The starting design is a 123-residue nanobody that sits with all three of its binding loops (CDRs) against strands and loops of its target, a DNA-binding winged helix-turn-helix protein from Sphingomonadales. All structures and binding effects described here are computed predictions, not laboratory measurements.

Target sequence: MYYQPMLVRPVVSIAPFSLPIPAGDPGGKTIAFGEFLAIPAARSLTRRGEPIDIGGRAFDLLIALLRRRGTIVTKQEIMRQVWPSTVVDEGNLRFQMAALRKLLGNDRDMIKTVSGRGYVLIDDRRLLG

Starting nanobody: QVQLVESGGGLAQAGGSLRLSCAASGRTDDLLLMAWFRQPPGKEREFVAAGLWLAGKTYYADSVKGRFTISRDNAKNTVYLQMNSLKPEDTAVYYCAASDRVGSLREEYFQYWGQGTQVTVSS

Numbering runs sequentially along each chain, not by an antibody scheme. In CDR1, Asp30 forms a salt bridge with target Arg117, and Leu32 rests on target Ile72. In CDR2, Leu52 meets target Ile122 and Leu54 meets target Lys112. Binder Lys57 and Tyr59 hold target Asp124 by a salt bridge and a hydrogen bond, and the tyrosine also lies against target Leu127 and Leu128. In CDR3, Val102 touches target Ile122 and shares a backbone hydrogen bond with target Gly70. Each round makes substitutions in the template, the best design so far.

Round 1 makes Leu54→Ile and Leu105→Val, and with them the binder is predicted to grip the target better. Ile54 keeps the contact with target Lys112. In CDR3, Leu105 only grazes target Leu127, whereas Val105 bonds to it backbone to backbone and nestles against both it and Leu128. The pose shifts, bringing binder Leu33 and framework Phe47 onto those same leucines. The shorter valine may allow a closer approach, though neither substitution is tested alone. Both enter the template.

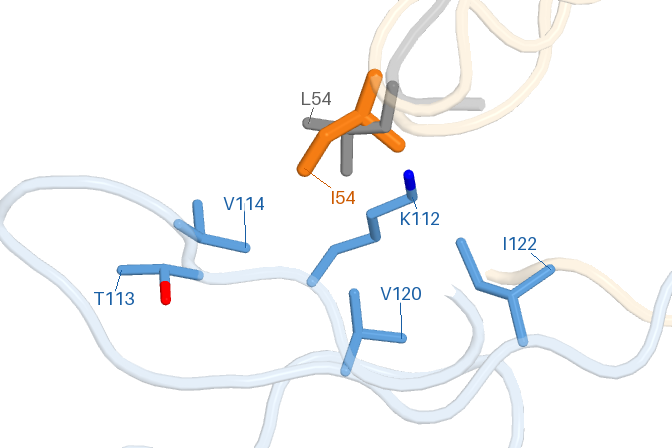
Leu54→Ile near target Lys112, Val114 and Ile122, with the old side chain gray, the new one orange and target residues blue. Only one of the repeated predictions is pictured each time, with dashes for its possible hydrogen bonds; the discussion ignores those that don't recur across predictions.

In round 2, Leu52→Arg with Arg101→Ser is expected to weaken the complex greatly. In the template, Leu52 contacts target Ile122, and Arg101 in CDR3 brushes target Gly70 and Thr71. The variant cannot be placed reliably, so its contacts are unknown. A charge beside a nonpolar isoleucine is one plausible cost. The template stays.

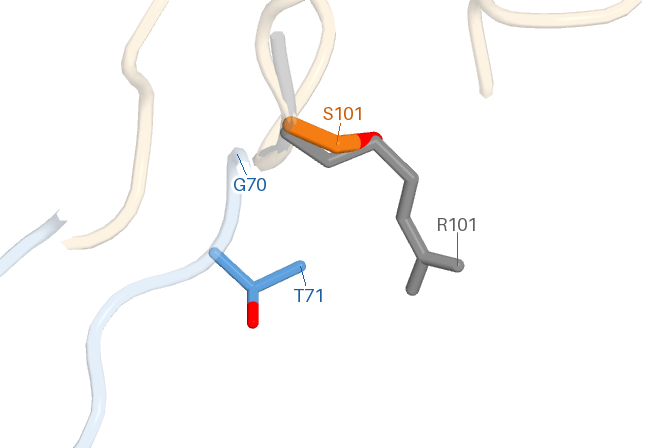
Arg101→Ser, overlaid on the template's pose, near target Gly70 and Thr71.

On the prediction for round 3, Lys57→Arg and Tyr59→Phe would make binding weaker. Arg57 keeps the salt bridge to target Asp124, and Phe59 still covers target Leu127 and Leu128. Without a hydroxyl, however, the ring loses its hydrogen bond to the aspartate, which may explain the decline. Neither is kept.

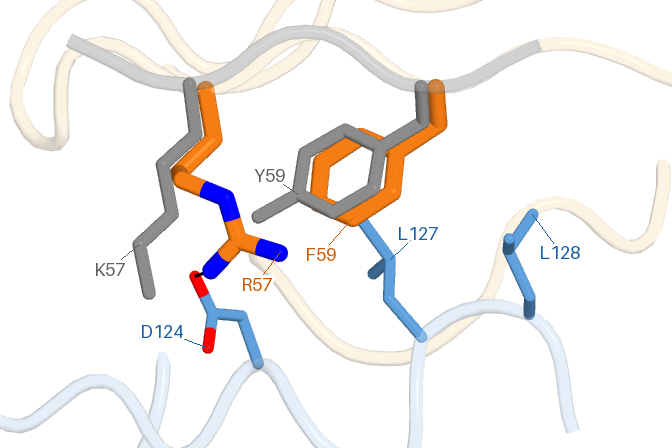
Lys57→Arg and Tyr59→Phe beside target Asp124, Leu127 and Leu128.

The change in round 4 is Leu32→Met with Tyr59→Ala, and the computed verdict is strongly destabilizing for binding. No dependable pose emerges to show whether methionine still reaches target Ile72. Alanine has neither the ring nor the hydroxyl that Tyr59 uses, a likely contributor. The pair is dropped.

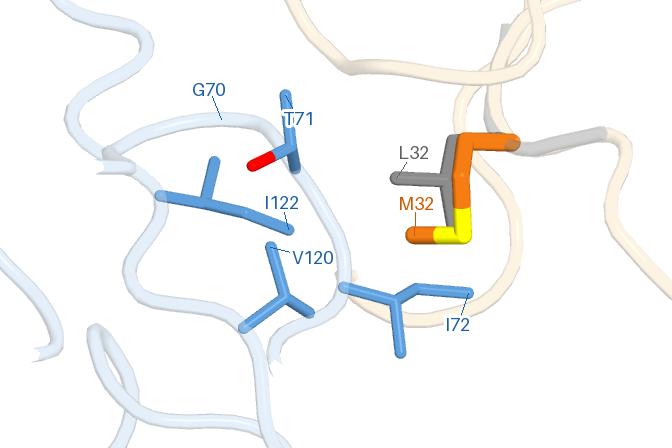
Leu32→Met, overlaid on the template's pose, near target Thr71, Ile72 and Val120.

In round 5, the binder bearing Ile54→Glu and Tyr59→Asn is predicted to stick far worse than the template, which stands. Glutamate might in principle pair with target Lys112, but the variant finds no convincing placement. Asparagine is probably too small and polar to replace a ring lying across two target leucines.

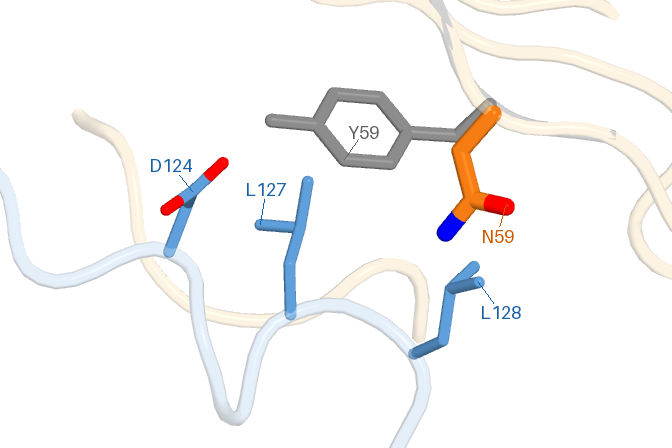
Tyr59→Asn, overlaid on the template's pose, near target Asp124, Leu127 and Leu128.

What Asp30→Trp and Ala55→Met produce in round 6 is tighter predicted binding. Trp30 gives up the salt bridge to target Arg117 but spreads over that residue and target Ile72 and Thr74, while binder Asp29 takes over the charge pairing. In CDR2, Ala55 hardly reaches target Lys112, whereas Met55 lies against both it and target Ile122. Each larger side chain plausibly buries more surface, and both join the template.

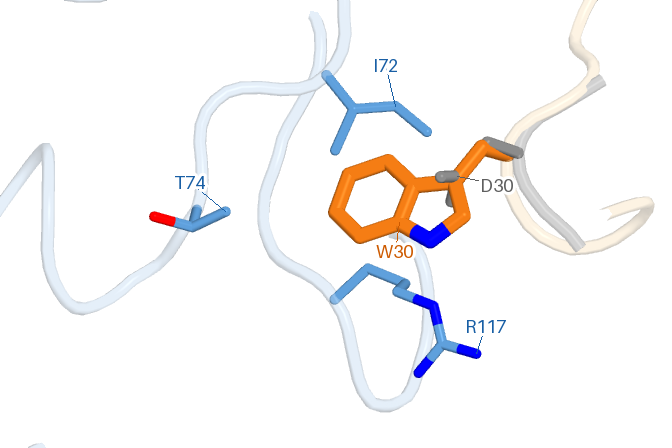
Asp30→Trp beside target Ile72, Thr74 and Arg117.

With Ile54→Thr and Val102→Gly in round 7, the modelled grip is far worse. Thr54 only skims target Lys112. Gly102 keeps the backbone bond to target Gly70 but has no side chain to offer target Ile122, and binder Leu33 leaves target Leu127. Lost nonpolar contact is the likely cost, perhaps along with a floppier loop. The template is unchanged.

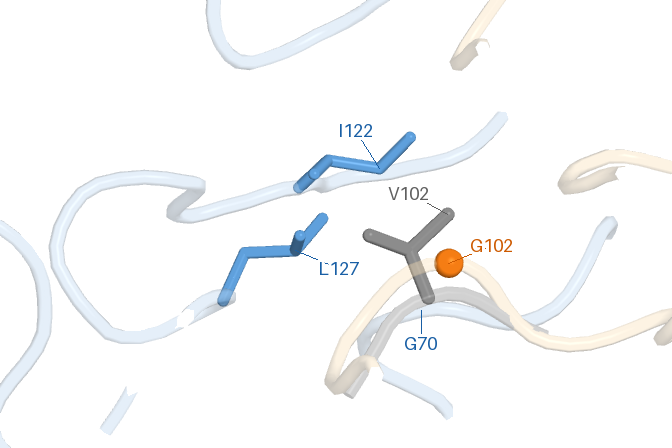
Val102→Gly beside target Gly70, Ile122 and Leu127.

In round 8, Asp100→Glu with Gly103→Gln is expected to strengthen the complex. Their own contacts do not explain this: before and after, position 100 only grazes target Gly70 and Thr71, and position 103 target Arg126 and Leu127. Nearby, binder Arg101 gains a hydrogen bond to the backbone of target Arg69 and settles on target Gly70, while binder Leu32 reaches target Thr71. The effect may be indirect, through the shape of CDR3. Both are carried forward.

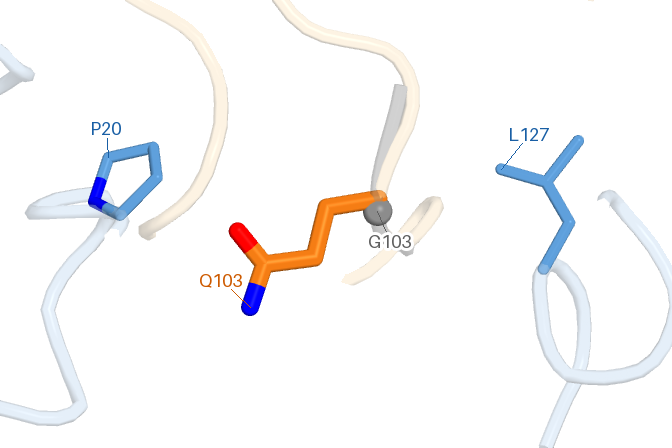
Gly103→Gln near target Pro20 and Leu127, with the previous binder overlaid on the new pose.

As modelled in round 9, Tyr59→Arg and Tyr112→Thr would make binding weaker. Arg59 bonds to the backbone of target Leu127 in place of the tyrosine's bond to target Asp124. The pose shifts, parting binder Val105 from target Leu127 and binder Phe47 from target Leu128. Binder position 112 has no steady contact either way, so suspicion falls mainly on Arg59. Neither is adopted.

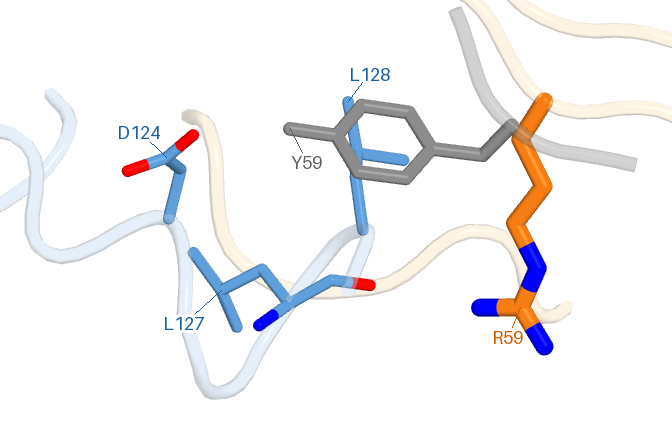
Tyr59→Arg beside target Asp124, Leu127 and Leu128.

Round 10 brings Leu32→Asn and Arg101→Met, with a computed verdict of strongly destabilizing. In a shifted pose, Asn32 stays on target Ile72 and bonds to the backbone of target Gly70, but loses target Thr71. Met101 keeps arginine's packing, yet cannot donate its hydrogen bond to target Arg69. Either loss could matter, and the template stays.

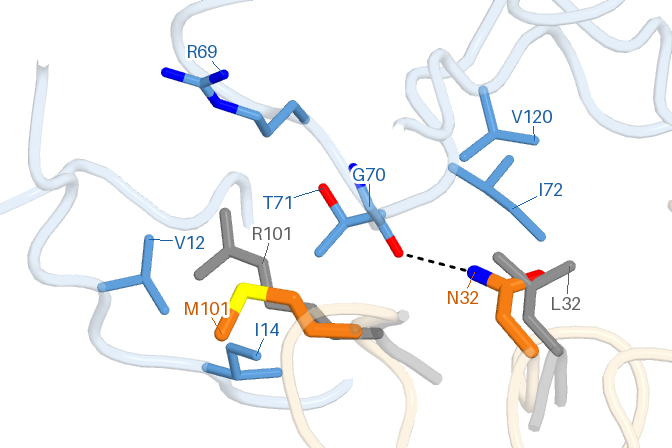
Leu32→Asn and Arg101→Met beside target Arg69, Gly70, Thr71 and Ile72.

In round 11, the binder bearing Leu52→Met and Val102→Tyr is predicted to stick far worse than the template. Both positions still touch target Ile122, and Tyr102 adds contacts, including a hydrogen bond to target Asp124. But the binder moves: its Leu33 loses target Leu127, and its Phe47 and Tyr59 lose target Leu128. The bulky ring may gain its contacts at its neighbours' expense. The pair is discarded.

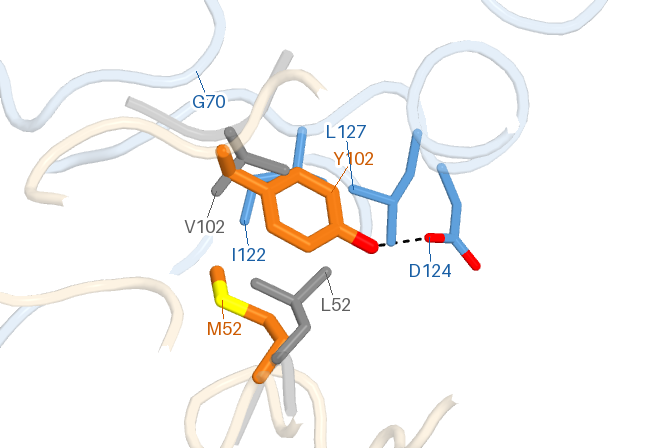
Leu52→Met and Val102→Tyr beside target Gly70, Ile122, Asp124 and Leu127.

What Leu52→Tyr and Phe110→Val produce in round 12 is much weaker predicted binding. Tyr52 lands on target Leu127 instead of Ile122. As the pose shifts, binder Leu33 and Phe47 leave the target leucines and binder Met55 leaves target Lys112. The ring may be too large here, although position 110, which makes no lasting target contact, could matter by supporting CDR3. Neither is kept.

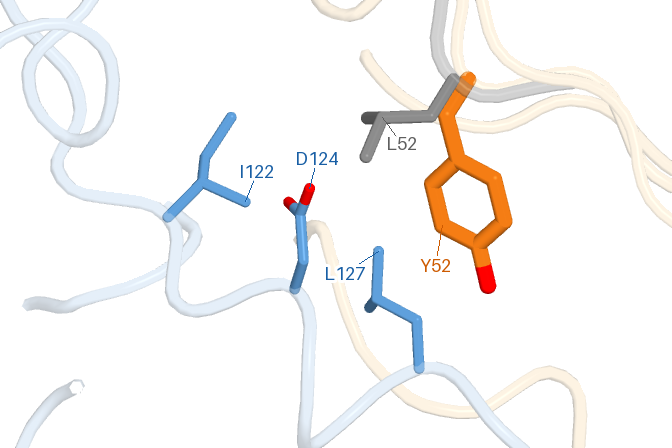
Leu52→Tyr beside target Ile122, Asp124 and Leu127.

With Ile54→Ser and Arg101→Ile in round 13, the binder is predicted to grip far worse. Ser54 still touches target Lys112 and adds a backbone hydrogen bond to it, but Ile101 loses target Arg69 and Gly70, keeping only Thr71. In the altered pose, binder Glu100 replaces Asp29 as the partner of target Arg117, and binder Trp30 slips off target Ile72. The new polar contacts apparently do not repay these losses, and the template stands.

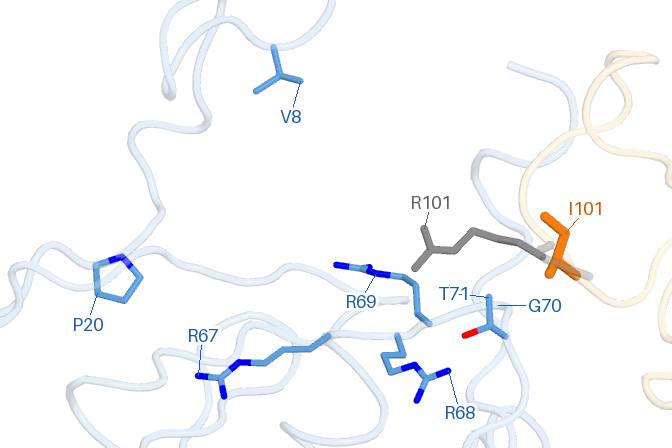
Arg101→Ile near target Arg69, Gly70 and Thr71.

In round 14, Tyr59→Gln with Phe110→Met is expected to weaken the complex greatly. Gln59 touches target Leu128 and bonds to its backbone, but loses target Asp124 and Leu127. The binder shifts, costing its Phe47 the contact with target Leu128 and its Val105 the backbone bond. Position 110 again has no steady contact, so the missing tyrosine seems the likelier cause. Both are dropped.

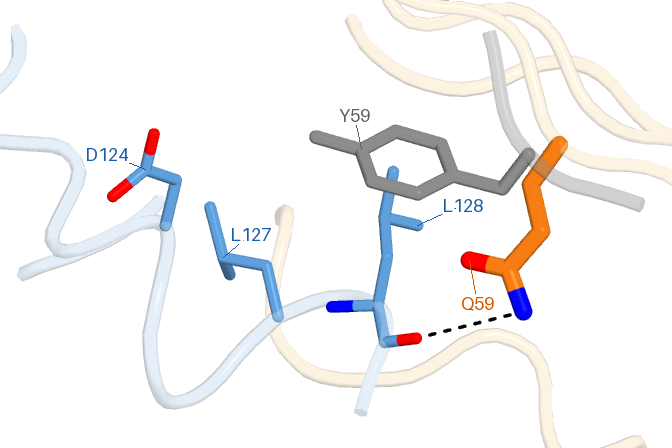
Tyr59→Gln beside target Asp124, Leu127 and Leu128.

On the prediction for round 15, Leu32→Phe and Leu33→Phe would make binding weaker. Phe32 keeps target Ile72 and trades target Thr71 for Val120, while Phe33 stays on target Leu127. Binder Asp29 no longer packs against target Arg117, and binder Trp30 loses target Thr74, suggesting that the rings disturb the fit of CDR1. The template keeps its leucines.

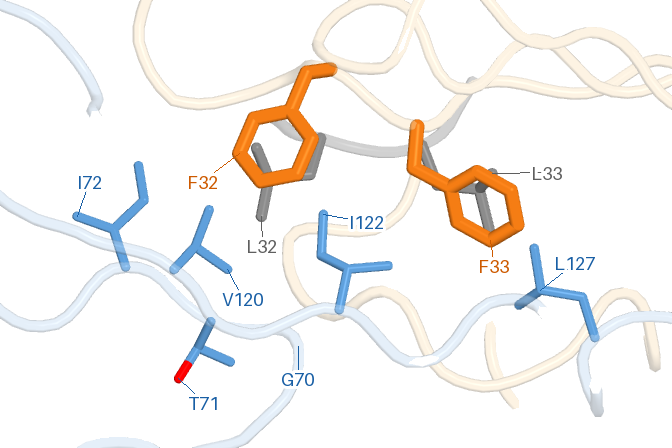
Leu32→Phe and Leu33→Phe near target Thr71, Ile72, Val120 and Leu127.

The change in round 16 is Glu100→Tyr with Val102→Tyr, and the computed verdict is strongly destabilizing. Position 100 remains at the fringe. Tyr102 keeps valine's contacts and reaches target Leu128, but the pose moves, binder Leu33 and Phe47 lose the target leucines, and binder Tyr59 loses its bond to target Asp124. As in round 11, crowding at position 102 is a reasonable inference. Neither is adopted.

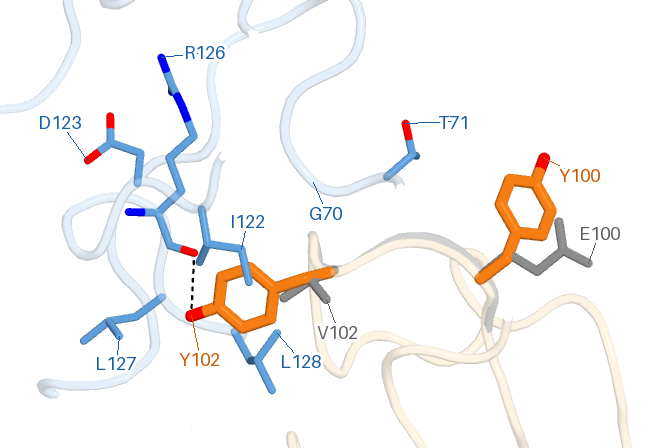
Glu100→Tyr and Val102→Tyr near target Gly70, Thr71, Ile122 and Leu128, with the template overlaid on the new pose.

The best design is the template from round 8, predicted to bind far better than the start and modelled with a confident interface. It carries Asp30→Trp, Leu54→Ile, Ala55→Met, Asp100→Glu, Gly103→Gln and Leu105→Val.

Final nanobody: QVQLVESGGGLAQAGGSLRLSCAASGRTDWLLLMAWFRQPPGKEREFVAAGLWIMGKTYYADSVKGRFTISRDNAKNTVYLQMNSLKPEDTAVYYCAASERVQSVREEYFQYWGQGTQVTVSS

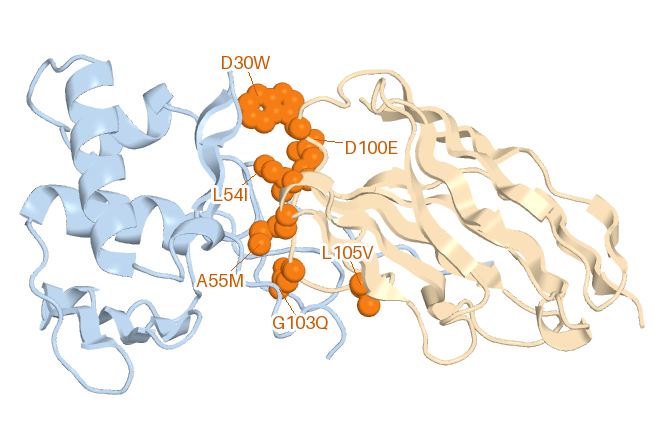
The final complex, with the target pale blue, the binder pale orange and side chains that differ from the start as orange spheres.

Because the substitutions come in pairs, preferences at single positions remain inferences. The predictions favor a binder that covers target Leu127 and Leu128 with its Leu33, Phe47, Tyr59 and Val105, and holds target Asp124 with its Lys57 and the tyrosine hydroxyl. They favor aliphatic side chains at binder positions 52, 54 and 102, with methionine at 55, against target Lys112 and Ile122. In CDR1 they favor a broad aromatic at 30 and leucine at 32 over target Ile72, with an acid at 29 for target Arg117. In CDR3 they favor Arg101, flanked by Glu100 and with Gln103 nearby, bonding to the backbone of target Arg69. They disfavor replacing binder Tyr59, Leu52 or Arg101, making position 54 polar, putting glycine or tyrosine at 102, and gaining any new contact at the price of the hold on the two target leucines.